# Side-chain replacements in a minibinder against an Oligoflexus CoA-binding protein

The target is a CoA-binding protein from Oligoflexus.

Target sequence: MPQANDLMVILGLSDDPRRYSHMAMDLLRKHGYENIIGVHPDLKDVDGVKVVPRLEDVPARPHTLTVYVNPRRLEPMIPGILKLNPQRIILNPGAENDRLIEVAQEKGIEVEEACTLVLLRTRQF

Starting minibinder sequence: DKFLKKILKKYPKKQFKEIEENYEVIPILVSQFSENENQEPSEKSLKRETKKLFKTNPLLKEMMKEYLKSEEGKKEVSKKIKKKLEKILKEAN

Structure prediction before any mutation:
């Protein structure tokens, strides 16, 4: 189970509160996870959460990378994801990519195809 | 909400927190199936993970069964999504 200060990275964090990536940020904060960084090409901040434009701008190894970008956008990011080397990747519905699953597992990165909100609500995060 | 009130009357108070958390999961699952309808990799993954969830969370499974039969569920869940969820519920027995 992740610790409160473990780094959580939201790939595709949105500033629209109706998007699941934004709701995931909110719910992570409500569950006491305070160390959150978003990744989005055009945003700098979402409700006080720092946003960086690219995965290489994430300053430390995350515990969890939760993914909200479609598989086509995800494909060119795979080398950067492997370099970032998170302990776990969550592929939310609509973000599934078989190649990422294969190569991440070969590197020893845990990969989960699951909804982050459901994991948090059911205490399986 | 009339559905949540009905469920809370059915179970002891020590389960109320779990019931309230499960109640918030139900619309997320419904929305996920709606948003990923006919997107083969995502829909397949959703079916697999939802079945696993129902097997490991019997209270959520029973709540979803009751929700789909309720006035709220009939109003909020399309016929197609109801059929998909009912099949998953049956397979998770």
């Amino acid at each position: 189970m992740p610790q409160a200060n473990d780094l959580m990275v939201i790939l595709g964090l949105s500033d629209d509160p109706r998007r699941y990536s934004h709701m995931a940020m909110d719910l992570l904060r409500k569950h006491g996870y305070e160390n959150i960084i978003g990744v989005h090409p055009d945003l700098k901040d979402v409700d006080g959460v720092k946003v960086v434009p690219r995965l290489e701008d994430v300053p430390a190894r995350p515990h969890t990378l939760t993914v909200y970008v479609n598989p086509r956008r995800l494909e060119p990011m795979i080398p950067g994801i492997l370099k970032l080397n998170p302990q776990r990747i969550i592929l939310n519905p609509g973000a599934e990519n078989d190649r990422l699953i294969e190569v991440a597992q070969e590197k020893g990165i845990e990969v989960e195809e699951a909804c982050t909100l459901v994991l948090l609500r059911t205490r399986q995060f | 909400d009339k559905f949540l009130k009905k469920i809370l009357k059915k179970y002891p108070k020590k389960q109320f927190k779990e019931i309230e958390e499960n109640y918030e999961v139900i619309p997320i699952l419904v929305s996920q199936f709606s948003e990923n309808e006919n997107q083969e990799p995502s829909e397949k993954s959703l079916k697999r993970e939802t079945k696993k969830l129902f097997k490991t969370n019997p209270l959520l499974k029973e709540m979803m069964k009751e929700y789909l039969k309720s006035e709220e569920g009939k109003k909020e869940v399309s016929k197609k999504i109801k059929k998909k969820l009912e099949k998953i519920l049956k397979e998770a027995n």

All structures and binding changes here are computed predictions for each variant, not measurements.

## Round 1: E49Q

E49Q, in binder helix 3, is predicted to improve binding greatly. The original glutamate lies against target E113, placing two acids together. Glutamine keeps that contact, hydrogen bonds to the E113 backbone and reaches target A114, so the gain plausibly comes from trading a repulsive charge for a hydrogen bond donor.

Nearby, binder Q32 meets target C115 and binder S45 hydrogen bonds to target E113, while binder S42 loses its bond to the target G94 backbone. This variant becomes the parent sequence.

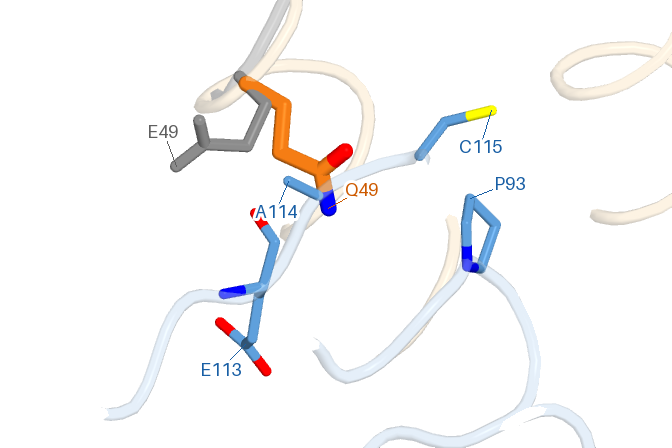
E49Q is shown with the old side chain in gray, the new one in orange, and target P93, E113, A114 and C115 in blue. The close-ups each come from a single predicted structure, whose polar contacts are dashed; the description keeps to bonds found in a majority of the models.

## Round 2: N36F

Predicted affinity is higher with N36F, in binder helix 2. Asparagine only grazes the target loop at P93 and G94, whereas phenylalanine rests against both residues. Proline and glycine offer a surface that suits an aromatic ring, which likely explains the benefit. Binder S42 also recovers its hydrogen bond to the target G94 backbone. N36F joins E49Q in the parent sequence.

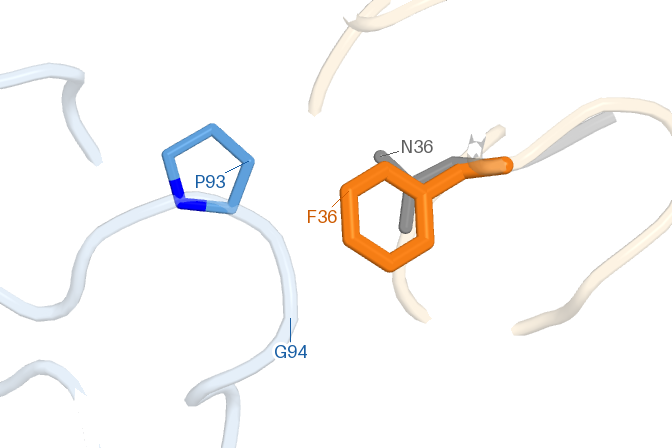
N36F is shown beside target P93 and G94.

## Round 3: Q32L

The helix 2 replacement Q32L leaves predicted binding about the same. Leucine keeps glutamine's contacts with target P93 and C115 and adds target Y20. Losses elsewhere may offset this: binder L46 leaves target P93, binder L53 leaves target T122, and binder Q49 no longer bonds to the target E113 backbone. The parent sequence keeps Q32.

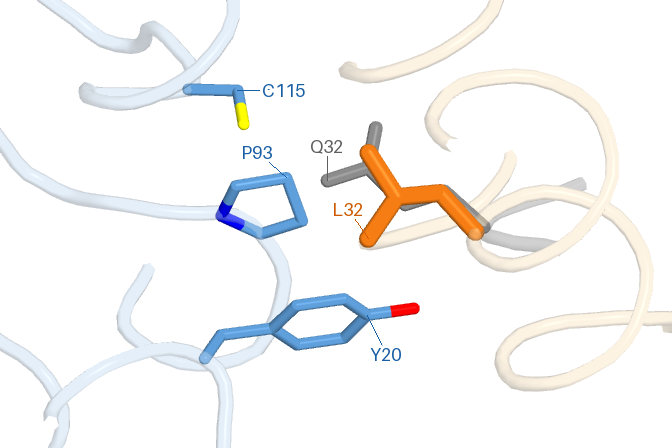
Q32L appears with target Y20, P93 and C115.

## Round 4: P41K

The calculation is essentially indifferent to P41K, in binder helix 3. Proline only brushes target E96, while lysine lies along it and forms a salt bridge with target D98. Binder S42 loses its bond to target G94. The new ion pair may simply fail to outweigh the cost of ordering and desolvating a flexible lysine. The replacement is not carried forward.

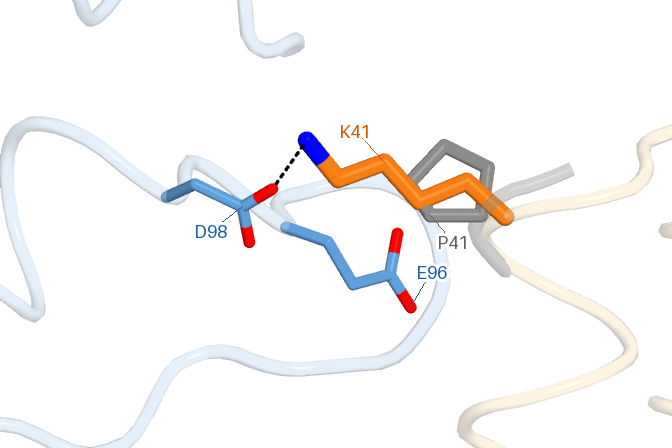
P41K is drawn with target E96 and D98.

## Round 5: E35Q

Predicted affinity holds roughly level with E35Q, in helix 2. Neither side chain makes a lasting contact with the target, which probably explains why the charge matters little. Binder Q32 gains contact with target Y20 and binder T56 hydrogen bonds to target Q124, without evident benefit. The parent sequence is unchanged.

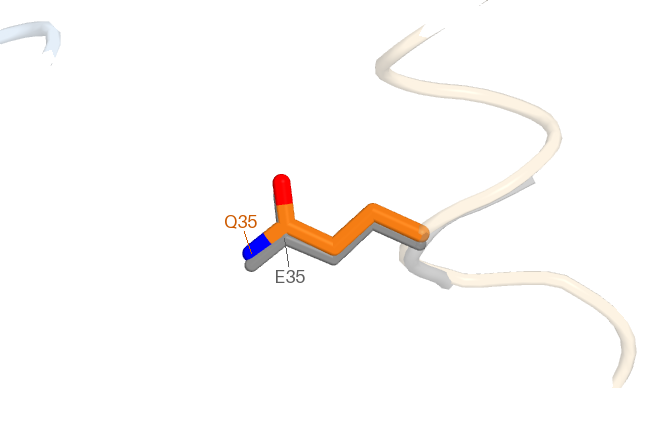
E35Q is shown with no target residue near enough to draw.

## Round 6: N57L

N57L, in a binder loop, is strongly disfavored by the calculation. Leucine settles against target T122, which asparagine hardly reaches. However, binder E21 loses its salt bridge to target R121, and binder S42 loses its hydrogen bonds to target G94 and E96.

New contacts from binder E24 and I28 to target R121, and from binder Q32 to target Y20, do not compensate. Asparagine may support a loop shape that positions the helices. N57 stays.

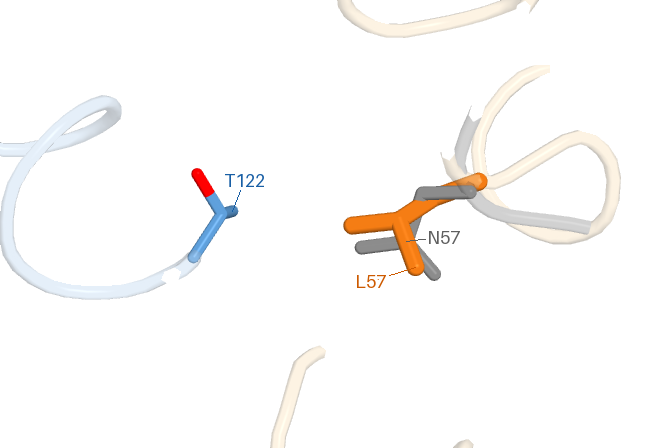
N57L is shown next to target T122.

## Round 7: E21F

E21F, in helix 2, is predicted to destabilize the complex severely. Glutamate lies against target R121 and forms a salt bridge with it. Phenylalanine contacts target R123 instead, and binder L53 separates from target T122. The likely cost is the loss of a polar partner for the R121 guanidinium group. The parent sequence retains E21.

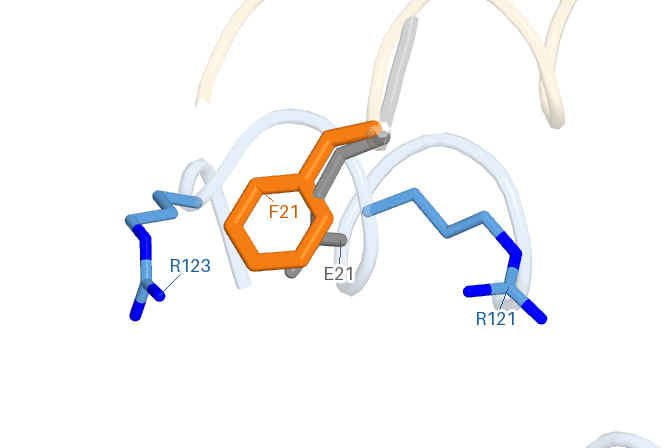
E21F appears with target R121 and R123.

## Round 8: E24Y

E24Y has no appreciable effect on predicted binding. At this helix 2 position, glutamate and tyrosine both lean against target R121, and no other contact changes. The contact appears not to require a negative charge. The replacement is set aside.

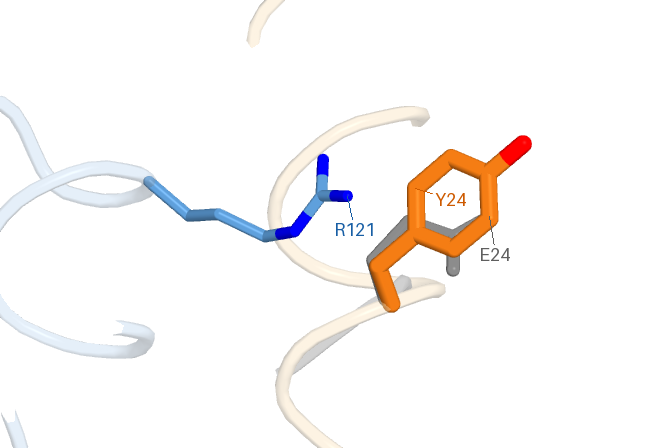
E24Y is drawn beside target R121.

## Round 9: L46G

Predicted affinity is much lower with L46G, in helix 3. Leucine covers part of target P93, and glycine has no side chain to take its place. Binder Q32 also loses target P93 and C115. Binder E21 switches its salt bridge to target R123, binder E24 takes over target R121, and binder I28 meets target V118.

Lost nonpolar packing and glycine's tendency to weaken helices could both contribute. L46 is kept.

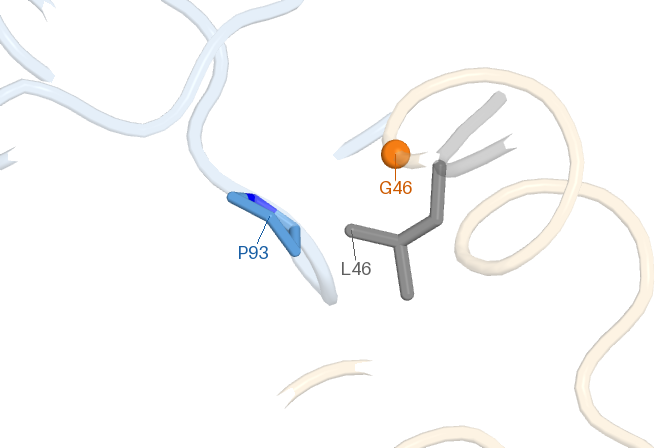
L46G is shown with target P93.

## Round 10: E21Q

E21Q is neither favored nor disfavored by the calculation. Glutamine remains against target R121, with a hydrogen bond in place of the salt bridge. Taken with E21F, this suggests that a polar link from helix 2 to R121 matters more than the charge itself. The parent sequence stays as it is.

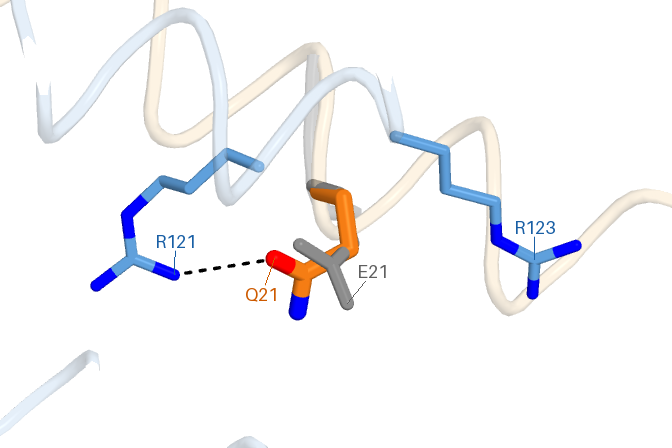
E21Q is drawn with target R121 and R123.

## Round 11: V25H

V25H, in helix 2, is predicted to impair binding sharply. Valine nestles against target V118 and R121. The histidine variant cannot be placed reliably on the target, so its contacts offer no explanation. A larger, polar ring may fit poorly in a space suited to a compact nonpolar side chain. V25 is retained.

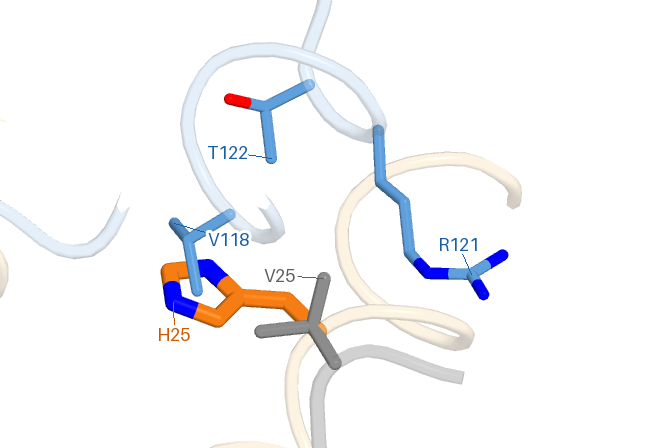
V25H appears with target V118, R121 and T122.

## Round 12: E21K

The calculation disfavors E21K. The salt bridge from this helix 2 position to target R121 disappears, and lysine sits near the like charge of target R123. Binder E24 pairs with R121 instead, binder Q32 gains target Y20, and binder L53 loses target T122.

The results at position 21 fit a need for a side chain that accepts a hydrogen bond from arginine, as glutamate and glutamine can. Lysine is not adopted.

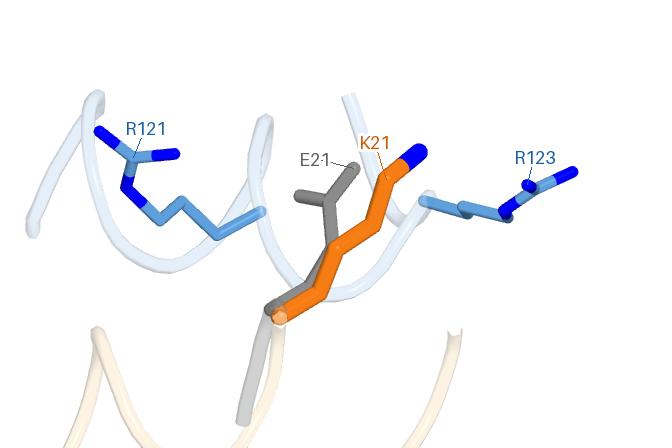
E21K is shown alongside target R121 and R123.

## Round 13: E24Q

With E24Q, the predicted stability of the complex is about the same. Glutamine rests against target R121 as glutamate and tyrosine do, reinforcing the view that this helix 2 position is tolerant. The parent sequence keeps E24.

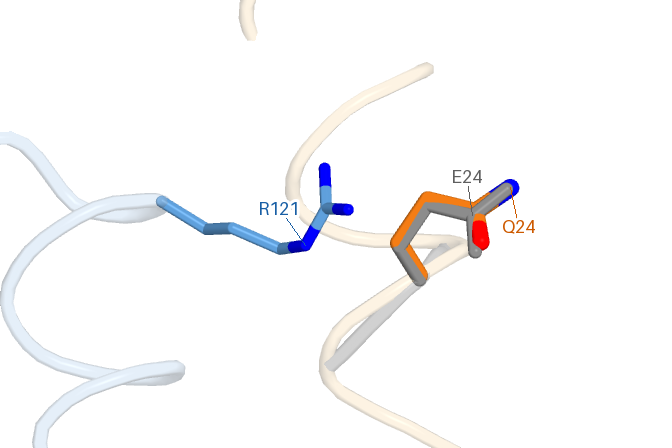
E24Q appears next to target R121.

## Round 14: Q32W

Q32W lowers predicted affinity substantially. Tryptophan keeps the contacts from this helix 2 position to target P93 and C115 and adds target Y20, while binder S42 loses its bond to target G94. Leucine touches the same residues without penalty, and P41K tolerates the loss of that bond, so the contacts alone do not explain the drop. The bulky indole may crowd the site. Q32 remains.

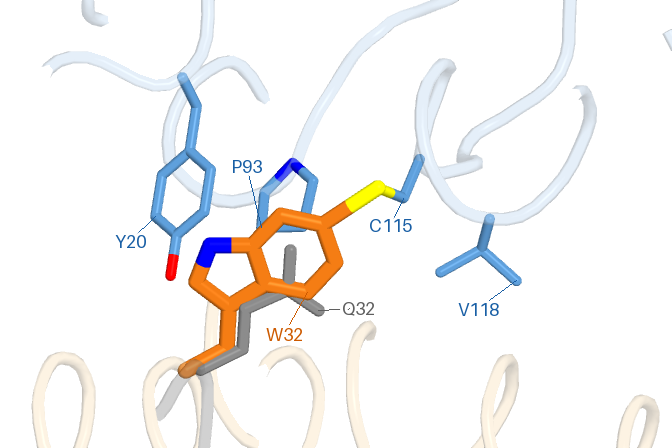
Q32W is drawn with target Y20, P93, C115 and V118.

## Round 15: L53M

L53M, in helix 3, is predicted to destabilize the complex markedly. Leucine spans target V118 and T122, but methionine contacts only V118. Binder E21 moves its salt bridge from target R121 to R123, and binder E24 pairs with R121.

Because Q32L loses the T122 contact without penalty, the overall fit of the branched leucine probably matters more than that contact alone. The replacement is dropped.

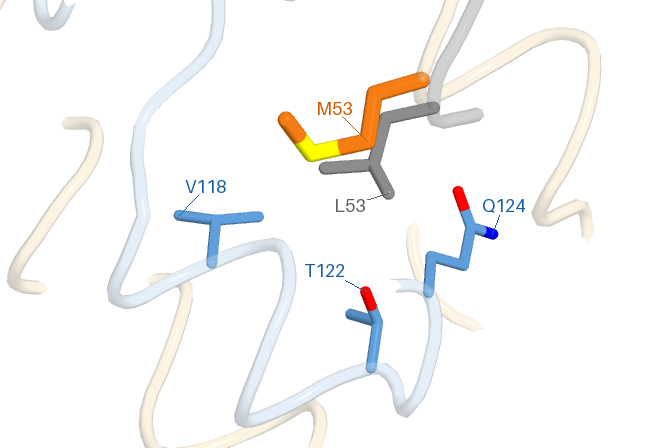
L53M is shown with target V118, T122 and Q124.

## Round 16: S42W

The calculation heavily disfavors S42W, in helix 3. Serine hydrogen bonds to target E96 and the G94 backbone. Tryptophan lies against G94 and still bonds to it, but gives up E96.

Binder S45 and Q49 now hydrogen bond to target E96, while binder L46 loses target P93 and Q49 loses target A114. The large ring seems to disturb how the helix sits on the target. The parent sequence keeps S42.

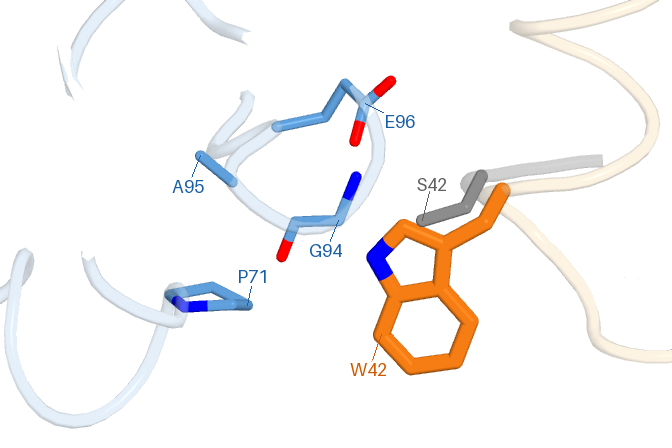
S42W appears with target P71, G94, A95 and E96.

## Round 17: L53A

L53A is predicted to impair binding greatly. Alanine keeps the helix 3 contact with target T122 but loses V118, and the binder shifts on the target. Binder V25 also loses V118, binder Q32 leaves target P93, and the salt bridge to target R121 passes from binder E21 to E24.

Binder L29 and Q39 pick up target V118 and P71, respectively, without making up the loss. As with methionine, the result suggests that leucine's size and shape help seat the binder. L53 is retained.

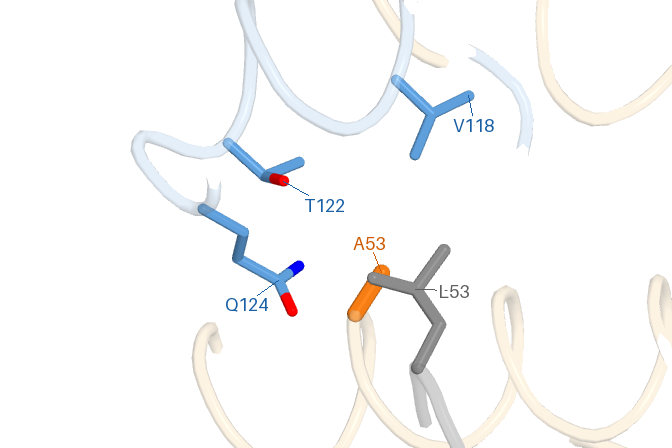
L53A is drawn beside target V118, T122 and Q124.

## Final design: N36F+E49Q

The best design overall carries N36F+E49Q, and its predicted affinity is much higher than that of the starting minibinder. Its interface is modelled with confidence.

Final sequence: DKFLKKILKKYPKKQFKEIEENYEVIPILVSQFSEFENQEPSEKSLKRQTKKLFKTNPLLKEMMKEYLKSEEGKKEVSKKIKKKLEKILKEAN

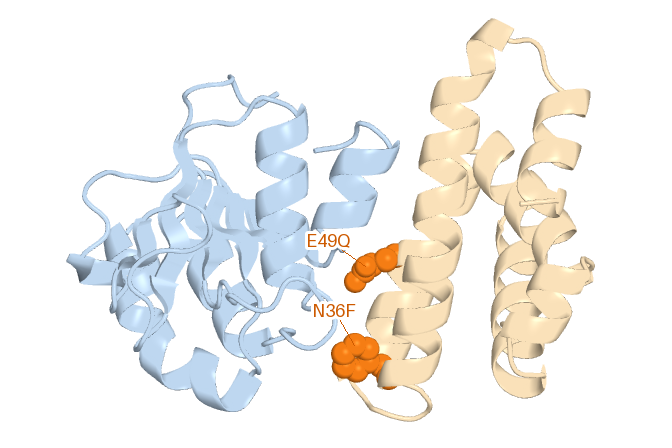
The final complex is shown with the target in pale blue, the binder in pale orange and the N36F+E49Q side chains as orange spheres.

## What the predictions favor against this target

Binder helices 2 and 3 carry the interface. Facing target E113, the predictions favor a neutral amide over an acid at binder position 49, with binder S45 and R48 supplying a hydrogen bond and a salt bridge. Around target P93 and G94, they favor phenylalanine at binder position 36, leucine at 46, a medium-sized glutamine or leucine at 32, and a small, hydrogen-bonding serine at 42.

Along the target helix bearing V118, R121 and T122, the preferred binder residues are a compact valine at 25, leucine at 53, and glutamate or glutamine at 21. Binder positions 24, 35 and 41 tolerate the replacements tried but gain nothing from them.

The predictions argue against tryptophan at binder position 32 or 42, glycine at 46, histidine at 25, methionine or alanine at 53, phenylalanine or lysine at 21, and leucine in the loop at 57. An added contact is not enough for a predicted gain, and side chains fare best when they suit the local surface and leave the neighboring packing intact.